Designing an antibody Fv against an Ichthyocystis S30EA protein

A phenylalanine sits on a helix among charged side chains in our target, the putative sigma 54 modulation protein / S30EA ribosomal protein from Ichthyocystis. Every structure here is a computed prediction, and every outcome is calculated from the modelled interface rather than measured.

Target sequence: MEVIVFGKNIRTSRALKEFTEDRIIRAFKSIRHTVERVKVTLSKERDSRIAKIHCNIGGRGLAMQGEDDNIYGAVSVVASQLNKKIARETKKKRTEPRRASVRSSNSSTA

Starting Fv: VH: EVQLVESGGGLVQPGGSLRLSCAASGYRKRHDFINWVRQAPGKGLEWVGMIEPNDGYTRYNQKFKDRFTISVDKSKNTLYLQMNSLRAEDTAVYYCARMAYDDDGPYIEYWGQGTLVTVSS VL: DIQMTQSPSSLSASVGDRVTITCRASKTIDDILAWYQQKPGKAPKLLIYSSSILQSGVPSRFSGSGSGTDFTLTISSLQPEDFATYYCQQDEYLDPTFGQGTKVEIK

A model of the two together, with the target as the first chain:
């Protein structure tokens, strides 16, 4: 899975790029084989920082965003939202009992 | 005003374990990034790892990844550094420190007072 | 990984002297560098971030400069409270690294 990070009106240090890549890769860990590429756009508006993601999961488009007063926070928001969404979708697919096995992730629209 | 207070340091034998605490007080931003940094006596500063307390995201210096674990108890607003299989070289003052992230780049804005860990027979 | 090398390791100076400390990065870190002051038995204190931006409450005799790989911290007129160890730190790369420190002593 490839993560491509773009900046609009914002400095994209190597630390910021690495942080974003690490957060996104971890969020998709359980379904990484269904996602080839995740585009992340990091932007600055006055008092807000925004992290937007775009990808295809098994042929379906996904777009999400997070917002915070600093860009690392915005990435954390969207990564947390991804974690909750992926955990929720994984639980929906599980219809049969599993021998003591449980998916730990949660998805949220927060 | 933000304050960070470390505790739990002390004397421990090689091979032993110790858990350090970092109590945060005062106002905190929504997404804080708290770091553990250590300093051996008479030596420089060494980054141990970090945690984002809201969702438990962690990163570690690879030197410590197999022996040290960073965690959070959000109900107590307290962070922990669990240290296992301690060695004499782990003798240091351990600081917790808050990283600030803004347009002018990241930097460590606030440091705790530190807590001393001594690993000795 | 990135290595931060400070020079000199120690220096002796008198009150009123101009003091210059250098920090070299093994790779470009643009201007994402911080300077810290540490007195014996105390936690480090932030002086400068983003290479040249003075932290609130830090005296104007402290200044920082540089970008890329070569950075300097300057104390224009050394005061008795400035005798301490100084550290640089990079954050251009994820997971910060520190220089080894420069001890400034009374002559």
């Amino acid at each position: 899975m490839e993560v491509i990070v773009f900046g609009k009106n914002i400095r994209t240090s190597r630390a910021l790029k690495e942080f974003t890549e690490d957060r996104i890769i971890r969020a998709f860990k359980s379904i990484r084989h269904t996602v080839e590429r995740v585009k992340v756009t990091l932007s600055k508006e006055r008092d807000s920082r925004i992290a937007k993601i775009h990808c295809n999961i098994g042929g379906r488009g996904l777009a999400m965003q997070g917002e915070d007063d600093n860009i690392y926070g915005a990435v954390s928001v969207v990564a947390s939202q991804l974690n909750k969404k992926i955990a929720r979708e994984t639980k929906k697919k599980r219809t049969e009992p599993r021998r003591a096995s449980v998916r730990s992730s949660n998805s949220s629209t927060a | 005003e933000v304050q960070l207070v470390e505790s739990g340091g002390g004397l421990v034998q090689p091979g032993g374990s110790l858990r350090l605490s970092c109590a945060a007080s005062g106002y905190r931003k929504r997404h804080d990034f708290i770091n553990w940094v250590r300093q051996a006596p008479g030596k420089g500063l060494e980054w141990v790892g970090m945690i984002e307390p809201n969702d438990g995201y962690t990163r570690y210096n690879q030197k410590f990844k197999d022996r040290f674990t960073i965690s959070v108890d959000k109900s107590k607003n307290t962070l922990y550094l669990q240290m296992n299989s301690l060695r004499a070289e782990d003798t240091a003052v351990y600081y917790c420190a808050r990283m600030a992230y803004d347009d002018d780049g990241p930097y460590i804005e606030y440091w705790g007072q530190g807590t001393l860990v001594t690993v000795s027979s | 990984d990135i290595q931060m090398t400070q020079s000199p390791s120690s220096l002796s100076a008198s009150v009123g002297d101009r003091v210059t400390i250098t920090c070299r990065a093994s790779k470009t870190i643009d201007d994402i560098l911080a300077w810290y002051q540490q007195k014996p038995g105390k936690a480090p204190k932030l002086l400068i971030y983003s290479s040249s931006i003075l932290q609130s409450g830090v005296p104007s005799r402290f200044s920082g400069s540089g970008s890329g790989t070569d950075f300097t911290l300057t104390i224009s007129s050394l005061q008795p409270e400035d005798f301490a160890t100084y550290y640089c730190q990079q954050d251009e790369y994820l997971d910060p690294t520190f220089g080894q420190g420069t001890k400034v002593e009374i002559k």

Numbering runs sequentially along each chain. The phenylalanine is target F19, flanked by E18, D22, R23 and R26, while another helix supplies Y72 and S76. Each candidate is compared with the parent, the best design so far.

Candidate 1 swaps Y to V at heavy-chain position 57 and P to T at heavy-chain position 106, and ranks far worse. In the parent, the CDR-H2 tyrosine lies against target F19, D22, R23 and R26 and hydrogen-bonds to D22, while the CDR-H3 proline only grazes target Y72. The new complex cannot be placed reliably, so blaming the lost ring is an inference.

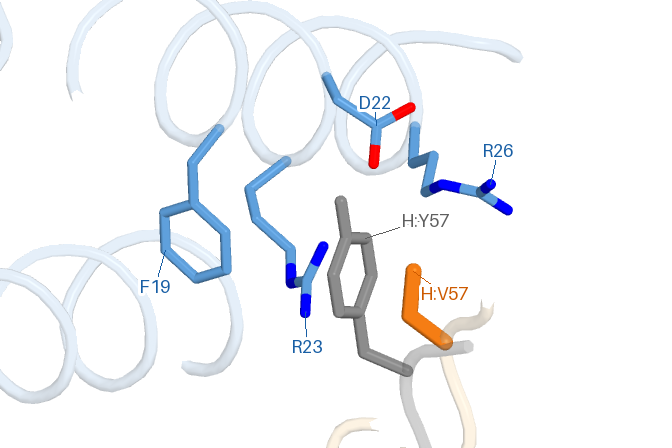
Y to V at heavy-chain position 57, with the old side chain gray, the new one orange, and target F19, D22, R23 and R26 blue. Each close-up shows one of several predicted models, with close polar atoms joined by dashes; only those that persist from model to model count as bonds in the text.

Candidate 2, with Y to W at heavy-chain position 101 and E to M at light-chain position 92, is predicted to bind worse. The CDR-H3 tryptophan keeps target Y72 and reaches F19. In CDR-L3, uncharged methionine loses glutamate's salt bridge and hydrogen bonds to target R14, keeping only a backbone bond to A15. That loss is a plausible cause, though neither swap is tested alone.

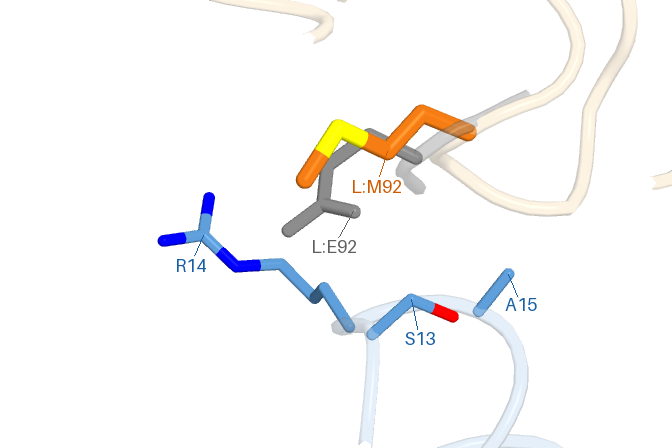
E to M at light-chain position 92, beside target S13, R14 and A15.

Candidate 3 combines F to M at heavy-chain position 33 with L to V at light-chain position 94 and scores far below the parent. The CDR-H1 phenylalanine rests on target F19 and Y72, whereas methionine hardly reaches F19. The CDR-L3 leucine covers target A15, E18 and F19, but valine retains only E18. Both chains thus loosen their hold on F19, which may explain the drop.

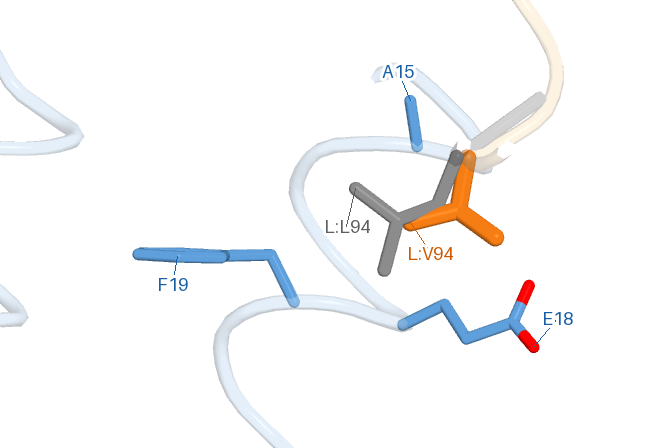
L to V at light-chain position 94, with target A15, E18 and F19.

Candidate 4 carries Y to L at heavy-chain position 101 and D to E at heavy-chain position 103, and ranks about the same. Leucine still meets target Y72 but gives up N70. Aspartate pairs with target K44 and R49, while the longer glutamate pairs only with R49 and leans on I10. Heavy-chain R59 gains a salt bridge to target E18, so gains and losses may cancel.

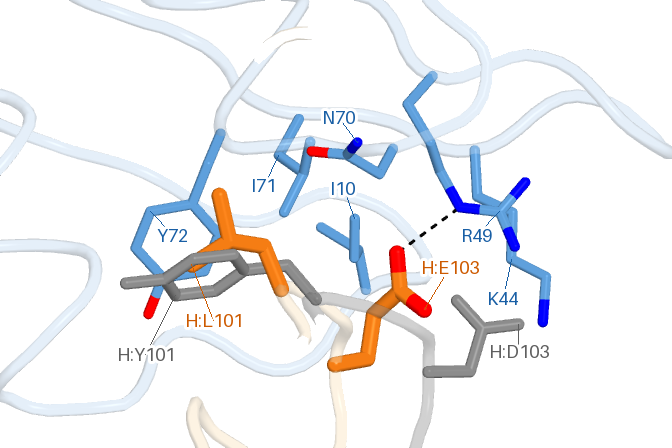
Y to L at heavy-chain position 101 and D to E at 103, among target I10, K44, R49, N70 and Y72.

Candidate 5, P to L at heavy-chain position 106, scores level with the parent. Leucine makes fuller contact with target Y72, while light-chain Y93 loses its hydrogen bond to target R14. Proline itself appears dispensable here.

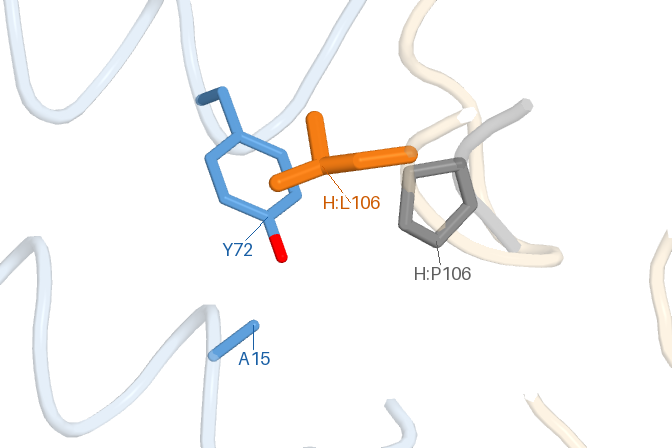
P to L at heavy-chain position 106, near target A15 and Y72.

Candidate 6 has Y to T at heavy-chain position 57 and P to G at heavy-chain position 106, and the calculation strongly disfavors it. No dependable binding arrangement emerges. Threonine is probably too small to span target F19 through R26 as tyrosine does, and glycine may also loosen CDR-H3.

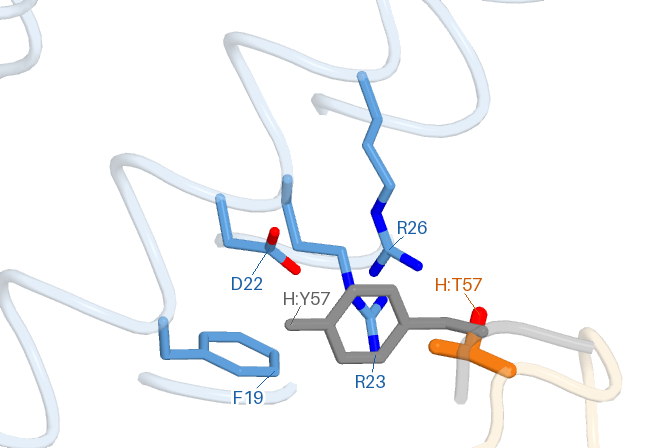
Y to T at heavy-chain position 57, facing target F19, D22, R23 and R26.

Candidate 7, E to I at heavy-chain position 52, is predicted to bind more tightly. The CDR-H2 glutamate merely brushes target S76, whereas isoleucine settles against F19. The likely benefit is that a charge with no target partner gives way to a hydrocarbon suited to an aromatic ring. This candidate becomes the parent.

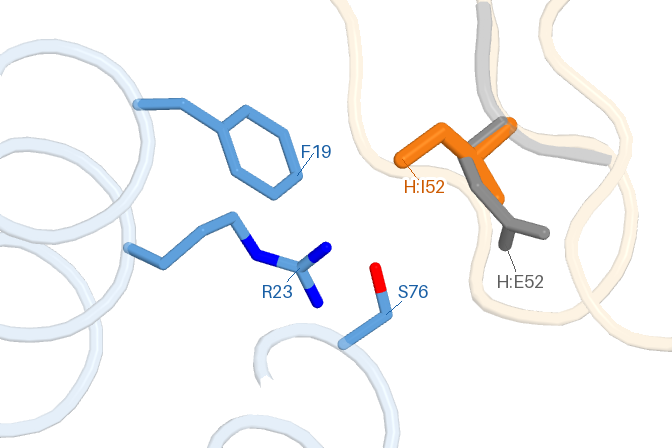
E to I at heavy-chain position 52, with target F19, R23 and S76.

Candidate 8 swaps D to S at light-chain position 30 and L to V at light-chain position 94, leaving the rank essentially unchanged. In CDR-L1, a salt bridge to target R11 becomes a hydrogen bond. Valine this time keeps leucine's contacts with target A15, E18 and F19. That points toward the loss of heavy-chain F33 as the problem in candidate 3, although the parents differ.

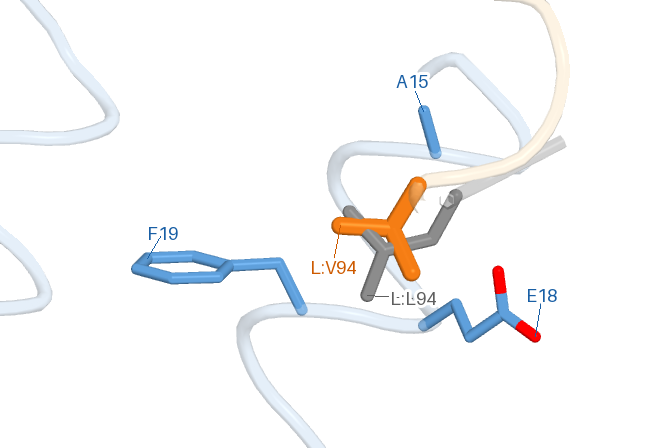
L to V at light-chain position 94, beside target A15, E18 and F19.

Candidate 9, Y to L at light-chain position 93, is predicted to bind about as well as the parent. This CDR-L3 residue leaves target R14 for E18. Light-chain T28 and D30 pick up hydrogen bonds to R14, perhaps compensating for the one tyrosine supplies.

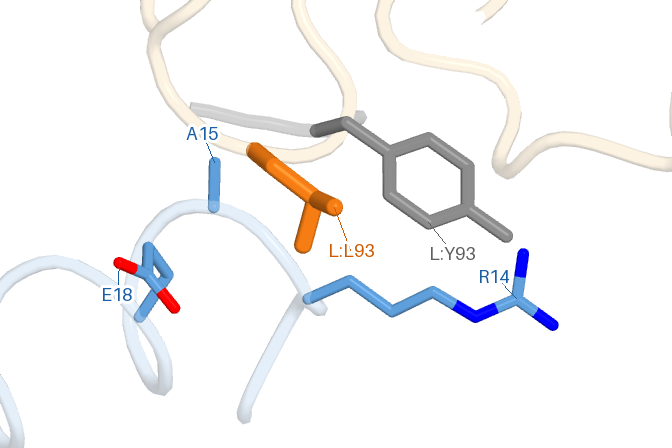
Y to L at light-chain position 93, near target R14, A15 and E18.

Candidate 10 pairs I to W at heavy-chain position 52 with T to L at light-chain position 28 and ranks worse. Tryptophan lies on target S76 instead of F19, and heavy-chain H31 loses its packing against target G73 and S76. The CDR-L1 residue only skims target R14 either way, so excess bulk at heavy-chain position 52 is the likelier explanation.

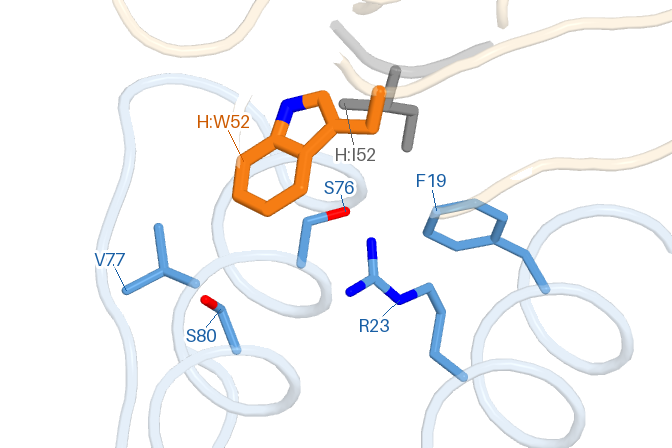
I to W at heavy-chain position 52, among target F19, R23, S76, V77 and S80.

Candidate 11, with T to A at heavy-chain position 58 and D to E at light-chain position 31, scores much like the parent. The CDR-H2 residue bonds to target R26 through its backbone, which alanine preserves. The CDR-L1 swap gives up a salt bridge to target R11 at little apparent cost.

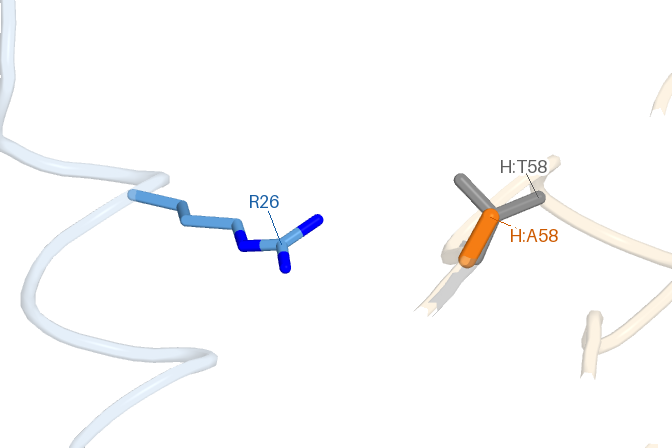
T to A at heavy-chain position 58, beside target R26.

Candidate 12 brings Y to N at heavy-chain position 57 and P to S at heavy-chain position 106, and is predicted to bind far more weakly. Asparagine touches target R23 and hydrogen-bonds to R26 but abandons F19 and D22, and serine makes no lasting contact. Every replacement of this tyrosine fares badly, suggesting that its broad ring matters, but each comes with a swap at position 106 that could share the blame.

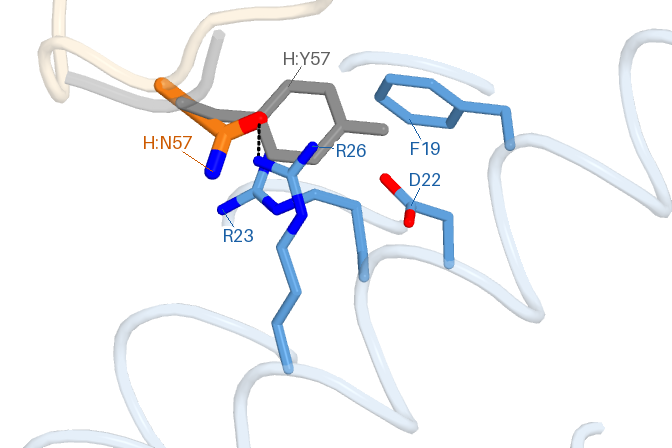
Y to N at heavy-chain position 57, with target F19, D22, R23 and R26.

Candidate 13, D to E at heavy-chain position 55, scores far below the parent. This CDR-H2 acid keeps its salt bridge to target R23 but trades a hydrogen bond to S80 for contact with S76. The extra methylene may fit poorly, though the contacts do not explain so large a drop.

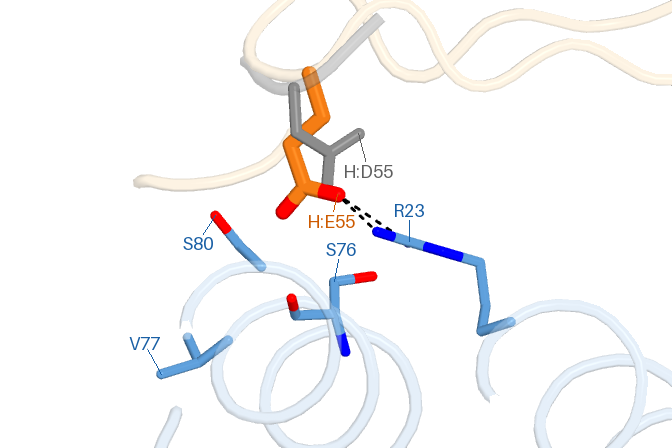
D to E at heavy-chain position 55, near target R23, S76, V77 and S80.

Candidate 14 swaps D to N at heavy-chain position 32 and G to D at heavy-chain position 105, and is favored by the calculation. The CDR-H1 position has no stable target contact before or after. In CDR-H3, where glycine has no partner, aspartate forms a salt bridge to target R11, and neighbouring heavy-chain D104 gains one to target R49. Light-chain D31 lets go of R11, and heavy-chain D55 loses its bond to target S80. Matching an acidic loop to these arginines probably helps, although the swaps are not separated. Both pass into the new parent.

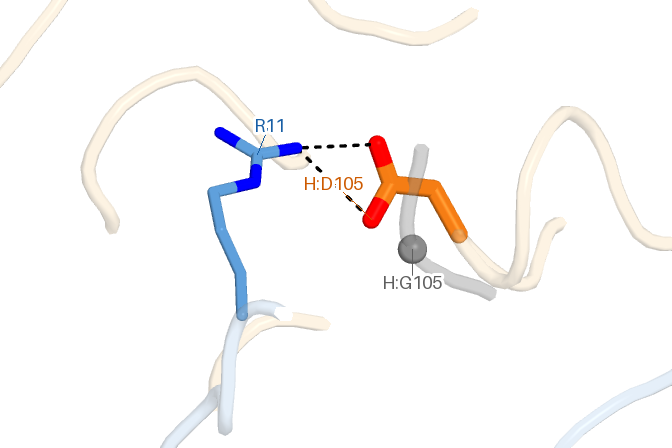
G to D at heavy-chain position 105, beside target R11.

Candidate 15, with N to Y at heavy-chain position 54 and I to N at light-chain position 32, ranks alongside the parent. Neither the CDR-H2 nor the CDR-L1 position steadily engages the target before or after, and contact shifts elsewhere seem to balance.

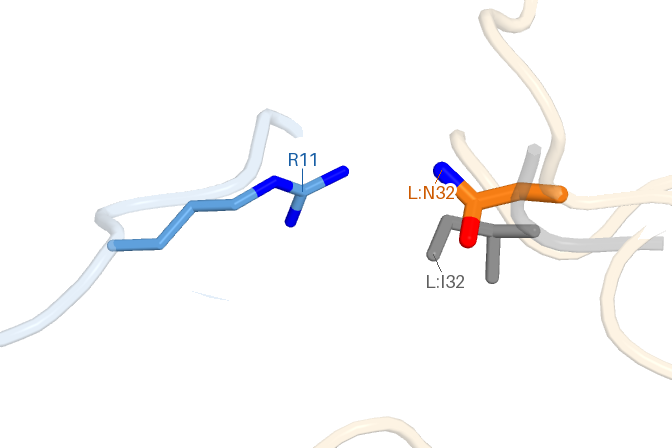
I to N at light-chain position 32, with target R11.

Candidate 16, D to E at light-chain position 30, is neither favored nor disfavored. Aspartate has no persistent contact in this parent, and glutamate only just reaches target R11. Light-chain D31 regains its salt bridge to R11, perhaps adding little because heavy-chain D105 already pairs with that arginine.

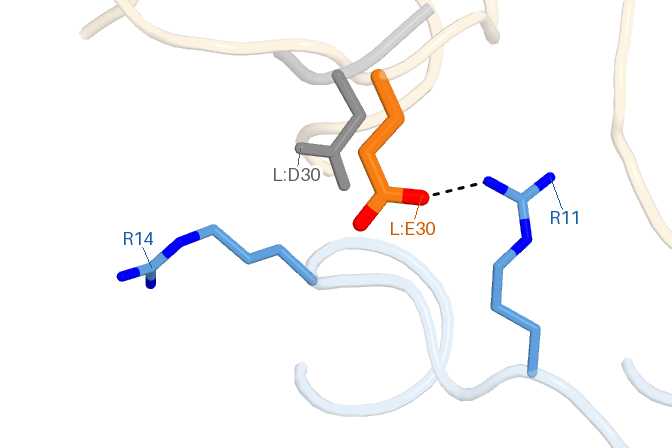
D to E at light-chain position 30, near target R11 and R14.

Candidate 17 tests N to Y at heavy-chain position 54 alone and scores about the same as the parent. Unlike asparagine, the ring rests on target S76 and V77, and heavy-chain R30 and H31 gain hydrogen bonds to the target. Added contact does not necessarily improve predicted binding.

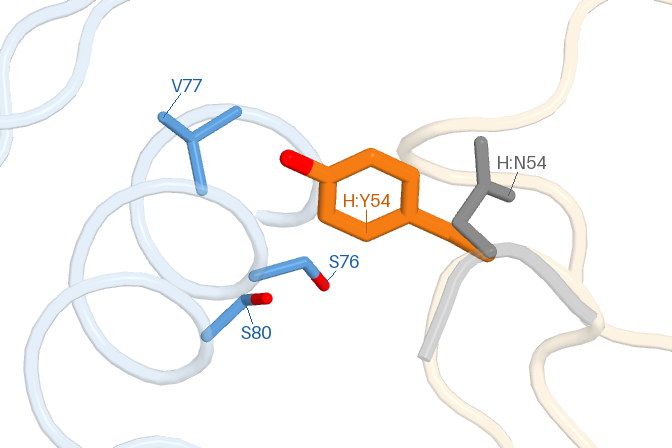
N to Y at heavy-chain position 54, with target S76, V77 and S80.

The best design overall is candidate 14, which ranks better than the start and has a confidently predicted interface. It carries three heavy-chain swaps: D to N at position 32, E to I at position 52 and G to D at position 105.

Final Fv: VH: EVQLVESGGGLVQPGGSLRLSCAASGYRKRHNFINWVRQAPGKGLEWVGMIIPNDGYTRYNQKFKDRFTISVDKSKNTLYLQMNSLRAEDTAVYYCARMAYDDDDPYIEYWGQGTLVTVSS VL: DIQMTQSPSSLSASVGDRVTITCRASKTIDDILAWYQQKPGKAPKLLIYSSSILQSGVPSRFSGSGSGTDFTLTISSLQPEDFATYYCQQDEYLDPTFGQGTKVEIK

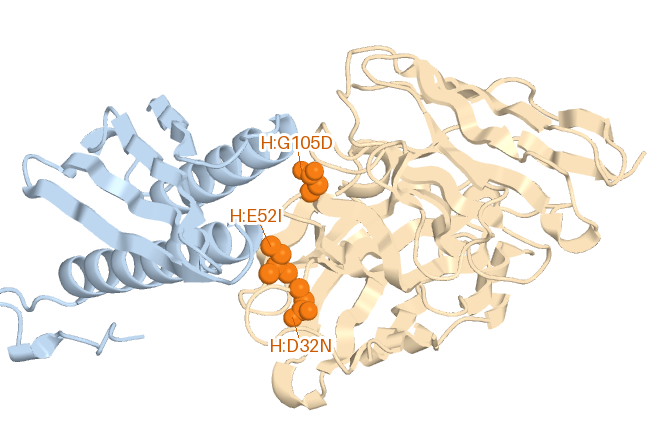
The final complex, with the target pale blue, the binder pale orange, and side chains that differ from the start as orange spheres.

Against this target, the predictions favor a nonpolar enclosure for F19: aromatic rings at heavy-chain positions 33 and 57, a medium-sized aliphatic residue at heavy-chain 52, and leucine or possibly valine at light-chain 94. Heavy-chain positions 101 and 106 cover target Y72, and each appears to tolerate leucine. Around this core, the predictions favor complementary charges, with heavy-chain D55 facing target R23, heavy-chain D103, D104 and D105 facing target K44, R49 and R11, and light-chain E92 facing target R14. They argue against lengthening the acid at heavy-chain 55 and, less certainly because those swaps come in pairs, against removing the rings at heavy-chain 33 and 57, placing tryptophan at heavy-chain 52, or neutralizing light-chain 92.